A binder for the nucleotidyltransferase AbiEii toxin of Algoriphagus antarcticus faced a mixed chemical problem. The site combined leucines and isoleucines, which favor burial, with arginines and lysines, which need water or polar partners. All structures and binding outcomes described here were predicted by computation, and none came from an assay.

Target sequence: MMFGLIFRKERLFPSILILLILLHEEFQKSTPKIRTHRLSRHLYDLGRILESEFAAKALASPELYMDIVHHRRVLTKINGLDYSKHAPKYLNPIPPTSMRDSWATDYKIMQEHMIYGDSLPFEQLLSKLTGLKAKINQLDWEIEVKK

The starting minibinder, 82 residues long and the first parent: PTEEEEKIEDKAEDLFQDMAEVLLEFKFVDPDDKEAKKELLEEAKEDRKEFEAFLKKYPNNKSVQKDFKKAEKNFEYIRENQ

In silico complex, binder last:
């Protein structure tokens, strides 16, 4: 039962599409406004979910993708963000190079204090997520953009 | 706005977005997963507490007041839909 509790707790994390969109929004901010504290868990969770059949289902779910984008744009938007960039071909879940050291540090803290199992070294996680980025950037789903 | 006012506004936006992210997770959680919904409510309570502390530091700041009201509306949705 101890292992079941660990996996159950990790199942409370949002779907791959939610994580992709939230990370994308964060990294579209100007560099001084990009948050770091405790946010590298989203990269970890994304890496974990990629190993499941959930990833393929998510990349076949344009309606769910559009529902999430609509919710963010209409109900909880970040001021000043260009929501036309939420089209899959522009989506970027990878920290900009200037932020990599701070995000690597946050990830190390999370590995030491919050993860009770295997976790990839940060650079391997980013390599894995770069592959995911390439897949989602090939999708041709369109986002309606209001001027 | 001054540089100090911009920092206050940025922090209020960050605190609002912390709650908004919990709301997003809550809206897409399995409605029958009562434990997950309860854990999201506890996360929302922590976010609310942090924002309340920030509002107490800047009780007359219009941006902080506005973003707090939005966060409270999101919190109430999570609480009411357990």
């Amino acid at each position: 039962m101890m292992f079941g509790l660990i996996f159950r707790k990790e199942r409370l994390f949002p779907s791959i599409l939610i994580l992709l969109i939230l990370l994308h929004e964060e990294f579209q901010k100007s560099t001084p406004k990009i948050r770091t504290h405790r946010l590298s868990r989203h990269l970890y969770d994304l890496g974990r979910i990629l190993e499941s059949e959930f990833a393929a289902k998510a990349l076949a779910s344009p309606e769910l993708y559009m529902d999430i984008v609509h919710h963010r744009r209409v109900l909880t938007k970040i001021n000043g963000l260009d929501y036309s960039k939420h089209a899959p071909k522009y989506l970027n879940p990878i920290p900009p190079t200037s932020m990599r050291d701070s995000w690597a540090t946050d990830y190390k803290i999370m590995q030491e204090h919050m993860i009770y199992g295997d976790s990839l070294p940060f650079e391997q996680l980013l390599s894995k997520l770069t592959g995911l980025k390439a897949k989602i950037n090939q999708l041709d789903w369109e986002i309606e953009v209001k001027k | 706005p001054t540089e100090e006012e911009e920092k206050i506004e940025d922090k209020a936006e960050d605190l609002f977005q912390d709650m908004a992210e919990v709301l997003l997770e809550f809206k897409f959680v399995d409605p029958d997963d009562k434990e997950a919904k309860k854990e999201l409510l506890e996360e929302a309570k922590e976010d609310r507490k942090e924002f309340e502390a920030f509002l107490k530091k800047y009780p007359n700041n219009k941006s902080v007041q506005k973003d707090f009201k939005k966060a409270e509306k999101n919190f109430e949705y999570i609480r009411e839909n357990q």

Its first helix supplied most of the interface. Each mutant was compared with its parent, the best design up to that point.

## Asp10Glu/Asp14Trp/Lys27Thr/Ala36Val

The binder received Asp10Glu/Asp14Trp/Lys27Thr/Ala36Val, and predicted binding declined. The first two changes removed salt bridges to target Lys33 and Lys29, although Trp14 still lay against target Arg35. Thr27 added a hydrogen bond to target His71, and Val36 only grazed the target. The whole binder also shifted. The lost charge pairs may have mattered, but no single change could be blamed.

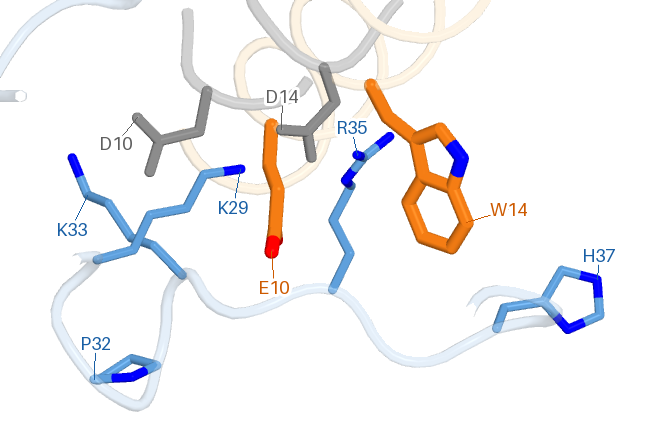
Asp14Trp and Asp10Glu near target Lys29, Lys33 and Arg35, with old side chains gray, new ones orange and target residues blue. Only one of the repeated predictions is pictured each time, with dashes for its possible hydrogen bonds; the discussion ignores those that don't recur across predictions.

## Glu39Gln

Under Glu39Gln, modelled binding was essentially unaffected. This second-helix glutamate had no steady partner, and the neutral amide merely brushed target Lys9, Arg11 and Leu12. The parent was kept.

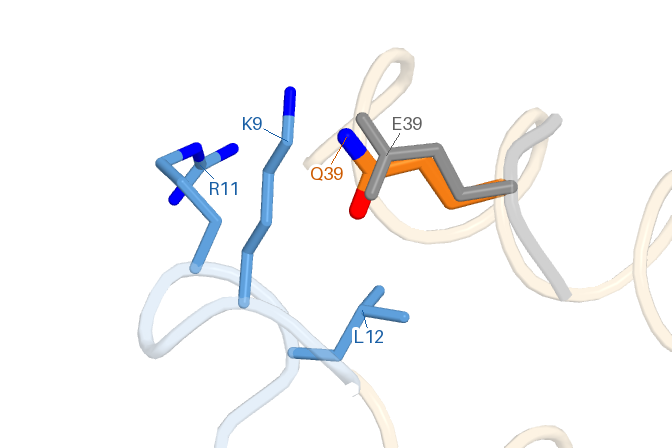
Glu39Gln beside target Lys9, Arg11 and Leu12.

## Asp18Tyr

Asp18Tyr gave a gain in predicted affinity. The aspartate, in the first helix, had formed a salt bridge with target Arg35. Tyrosine instead lay against target Arg35, Arg38 and Leu39 and hydrogen-bonded to the backbone of His37. Arginine offers a flat charged group and a hydrocarbon stem, both good surfaces for an aromatic ring. That broader fit apparently outweighed the lost charge pair, and this mutant became the parent.

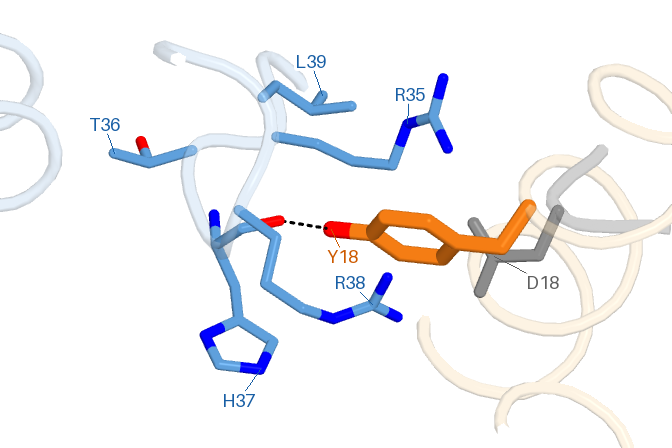
Asp18Tyr with target Arg35, His37, Arg38 and Leu39.

## Leu24Lys

With Leu24Lys present, the binder's computed hold loosened greatly. Leucine had nestled among target Ile18, Leu22, Ile68, His71 and Arg72. Lysine lay toward target Leu75 and Thr76 instead, with its positive charge close to Arg72, and binder Phe28 lost contact with target Leu64. Vacated nonpolar packing and charge repulsion probably both contributed.

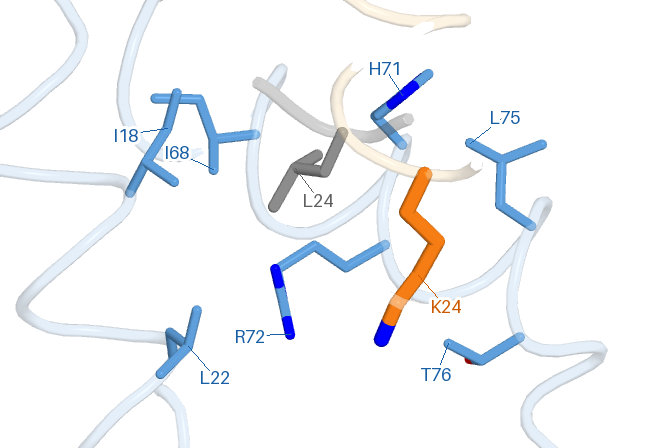
Leu24Lys among target Ile18, Leu22, Ile68, His71, Arg72, Leu75 and Thr76.

## Glu25Met

The Glu25Met change was about neutral for predicted binding. Glutamate had only skimmed target Ile18. Methionine, chemically a better match, also reached target Leu19, Leu22 and His42, but all its contacts were faint. It was not retained.

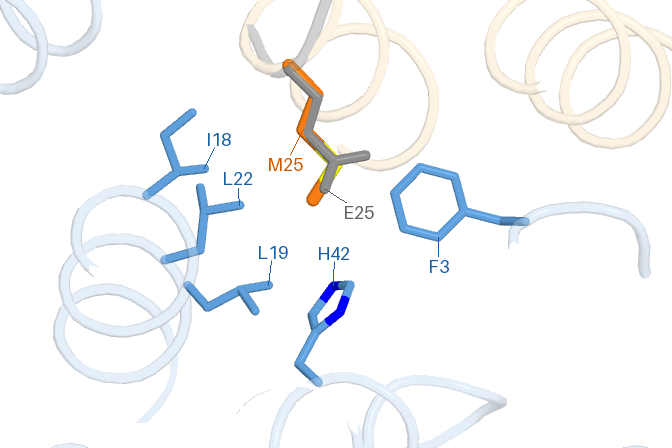
Glu25Met near target Ile18, Leu19, Leu22 and His42.

## Phe16Leu

In the modelled complex, Phe16Leu bound about as favorably as the parent. The ring had made only marginal contact with target Thr76, so little seemed to be lost when the smaller leucine found no steady partner. Phe16 stayed.

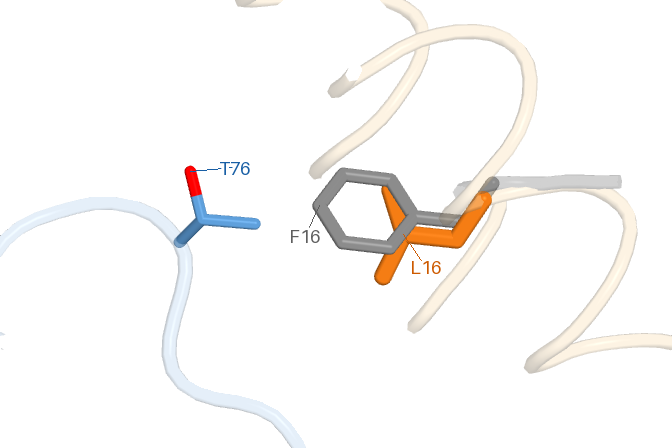
Phe16Leu beside target Thr76.

## Glu21Asp

The binder received Glu21Asp, and predicted binding improved greatly. Glutamate had touched target Leu22 and paired with Arg35, but sat close to the target's negative Glu26. Aspartate, one methylene shorter, kept both favorable contacts, escaped Glu26 and added a salt bridge to target Arg72. Nearby, binder Gln17 switched its hydrogen bond from target Arg72 to Lys29, and binder Glu13 gained one to the backbone of target Asn79.

Better placement of the same charge was the likely explanation. This mutant, carrying Tyr18 and Asp21, became the parent.

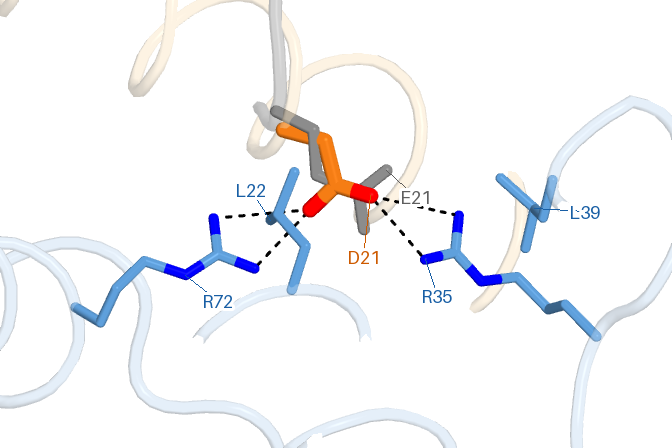
Glu21Asp with target Leu22, Arg35 and Arg72.

## Glu39Phe

Under Glu39Phe, computed binding was much the same. In this parent Glu39 formed a salt bridge with target Arg8, whereas the ring rested on target Leu5. One peripheral contact seemed as useful as the other, and glutamate was kept.

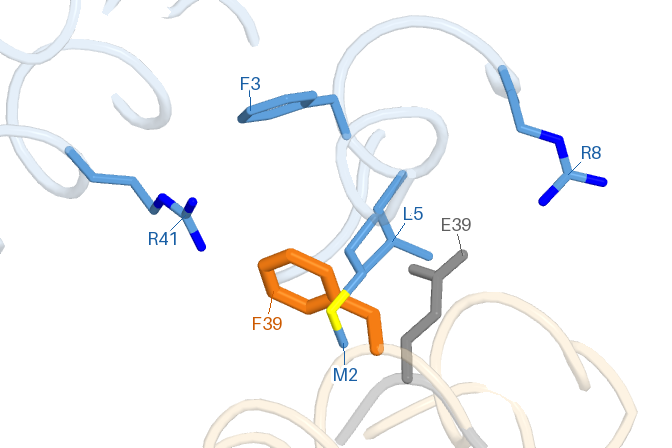
Glu39Phe near target Leu5 and Arg8.

## Lys27Ser

Lys27Ser brought no real change in predicted affinity. Lysine had leaned on target His71, and serine preserved that contact while adding a hydrogen bond. A long, positive side chain thus appeared dispensable here, but the parent stood.

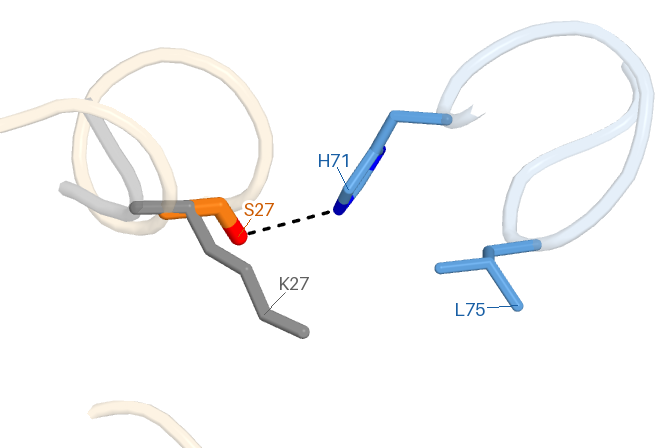
Lys27Ser beside target His71 and Leu75.

## Lys70Arg

With Lys70Arg present, the modelled hold stayed about level. The third-helix lysine had no steady target contact, while arginine reached the backbone of target Thr76. Such a hydrogen bond may do little more than replace one to water, and the change was dropped.

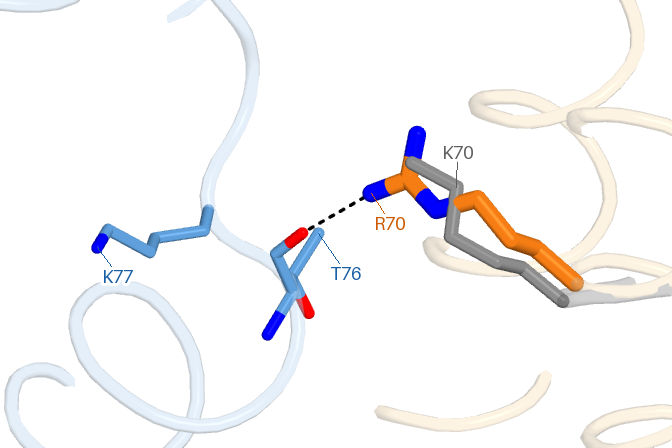
Lys70Arg near target Thr76 and Lys77.

## Glu25Phe

The Glu25Phe change was roughly neutral for predicted binding. Where glutamate had grazed target Ile18 and His42, the ring packed against Ile18, Leu19 and Leu22. The contacts did not explain why this apparently good nonpolar match earned nothing. The parent was unchanged.

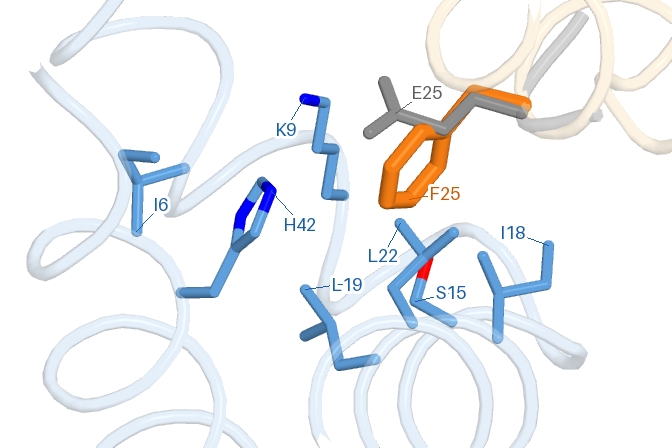
Glu25Phe with target Ile18, Leu19, Leu22 and His42.

## Asp14Ser

In the modelled complex, Asp14Ser bound about as well as the parent. By this stage Asp14 touched target Arg35 without forming a salt bridge, and serine did likewise. The charge appeared unnecessary in this background, though aspartate remained.

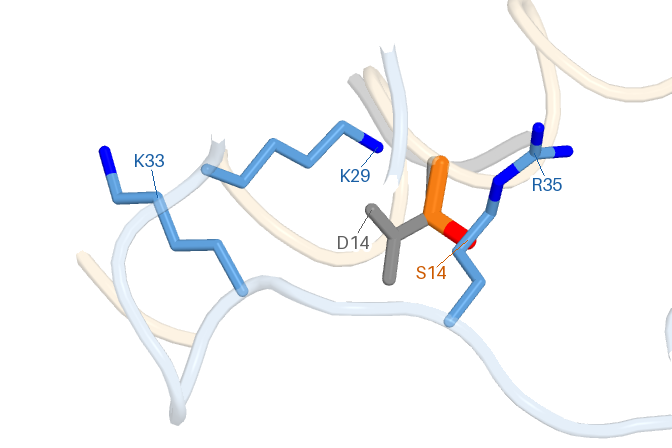
Asp14Ser near target Lys29, Lys33 and Arg35.

## Tyr18Arg

The binder received Tyr18Arg, and predicted binding fell steeply. Tyrosine's packing on target Arg35, Arg38 and Leu39 vanished, along with its hydrogen bond to the His37 backbone. Arginine instead brought a like charge close to target Arg35, and binder Asp47 lost its salt bridge to target Arg38. Length was evidently no substitute for the ring, and repulsion probably deepened the loss.

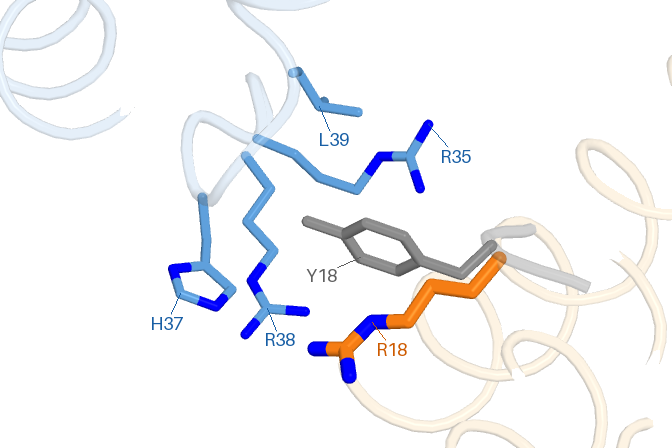
Tyr18Arg with target Arg35, His37, Arg38 and Leu39.

## Phe16Trp/Met19Ile/Glu25Phe/Asp67Tyr

Under Phe16Trp/Met19Ile/Glu25Phe/Asp67Tyr, computed binding was better. The larger Trp16 kept phenylalanine's contact with target Thr76 and extended to Ile78. Phe25 again covered target Ile18, Leu19 and Leu22, while binder positions 19 and 67 had no steady target contact before or after.

Glu25Phe alone had been neutral, which suggested a role for the other changes or for the combination. Trp16 was a plausible contributor, but was never tested alone. All four changes passed into the new parent.

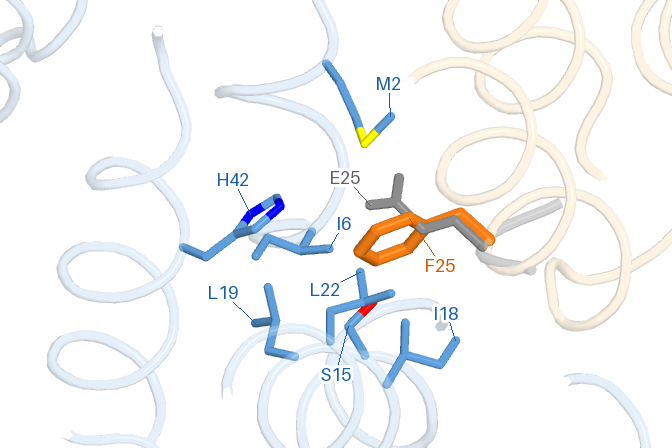
Glu25Phe, one of this mutant's changes, with target Ile18, Leu19 and Leu22.

## Glu43Asp

Glu43Asp left predicted affinity about where it was. The second-helix glutamate had touched target Met2 and formed a salt bridge with Arg41. Aspartate instead contacted target Gly4 and Ile6 and hydrogen-bonded to the backbone of Ile6 and Phe7. Here shortening an acid seemed only to trade comparable interactions, and Glu43 stayed.

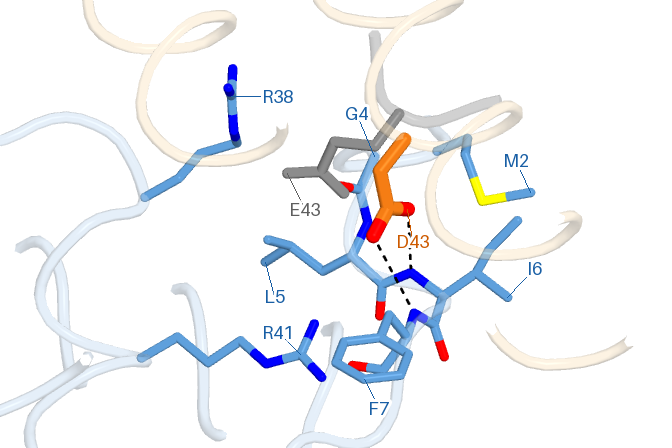
Glu43Asp near target Met2, Gly4, Ile6, Phe7 and Arg41.

## Trp16Phe/Tyr18Asp/Ala36Gly/Arg79Lys

With Trp16Phe/Tyr18Asp/Ala36Gly/Arg79Lys present, the modelled hold loosened. Phe16 no longer reached target Ile78, and Asp18 exchanged tyrosine's packing and backbone hydrogen bond for a salt bridge to target Arg35. Binder position 36 remained marginal to the interface and position 79 outside it. The decline agreed with the earlier preference for Tyr18, although the four effects could not be separated. The parent was retained.

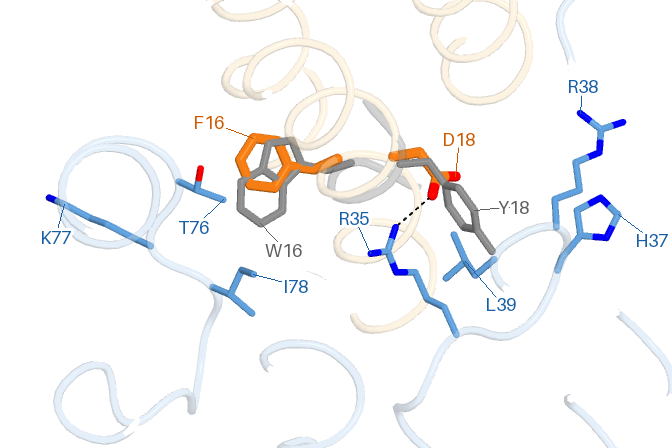
Tyr18Asp and Trp16Phe near target Arg35, His37, Arg38, Leu39, Thr76 and Ile78.

## Glu39Asp

The Glu39Asp change made little difference to predicted binding. Glutamate, now paired with target Arg11, gave way to an aspartate that only brushed target Met2 and Leu5. As with glutamine and phenylalanine, the position appeared tolerant, and the change was not adopted.

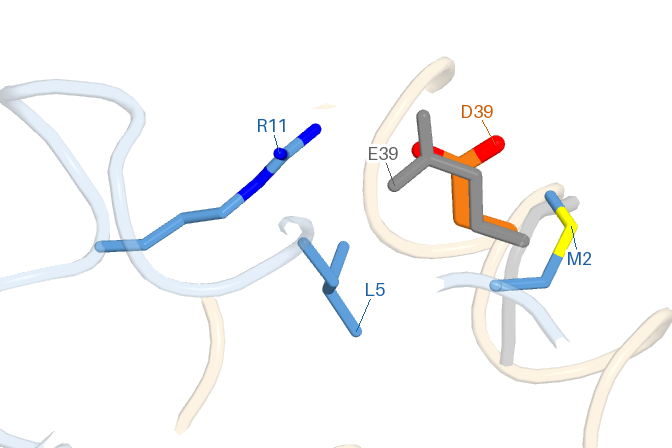
Glu39Asp near target Met2, Leu5 and Arg11.

## What the target asked of a binder

The best design carried Phe16Trp/Asp18Tyr/Met19Ile/Glu21Asp/Glu25Phe/Asp67Tyr. It was predicted to bind far better than the starting design, with a confidently modelled interface.

Its sequence: PTEEEEKIEDKAEDLWQYIADVLLFFKFVDPDDKEAKKELLEEAKEDRKEFEAFLKKYPNNKSVQKYFKKAEKNFEYIRENQ

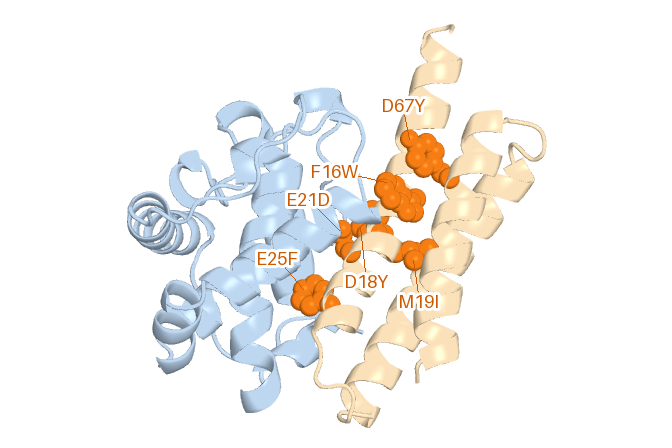
The final complex, with the target pale blue, the binder pale orange and side chains that differ from the start as orange spheres.

The predictions favored an interface carried by the binder's first helix, especially positions 18, 21 and 24. Position 18 preferred tyrosine, able to lie against target Arg35, Arg38 and Leu39 and bond to the His37 backbone. Position 21 preferred a short acid bridging target Arg35 and Arg72, clear of Glu26. Position 24 was well served by nonpolar leucine, seated among target Ile18, Leu22 and Ile68, with binder Phe28 continuing that surface to target Leu64. Aromatic Trp16 and Phe25 widened the packing, though their benefit appeared only within a group of changes.

The models most strongly disfavored positive charge at binder positions 18 and 24, where it displaced packing and faced a target arginine. Single changes at positions 14, 27, 39, 43 and 70 mattered little, even when they added a hydrogen bond. The predictions therefore favored preserving the nonpolar center and meeting the neighboring arginines with a well-placed ring and carboxylate.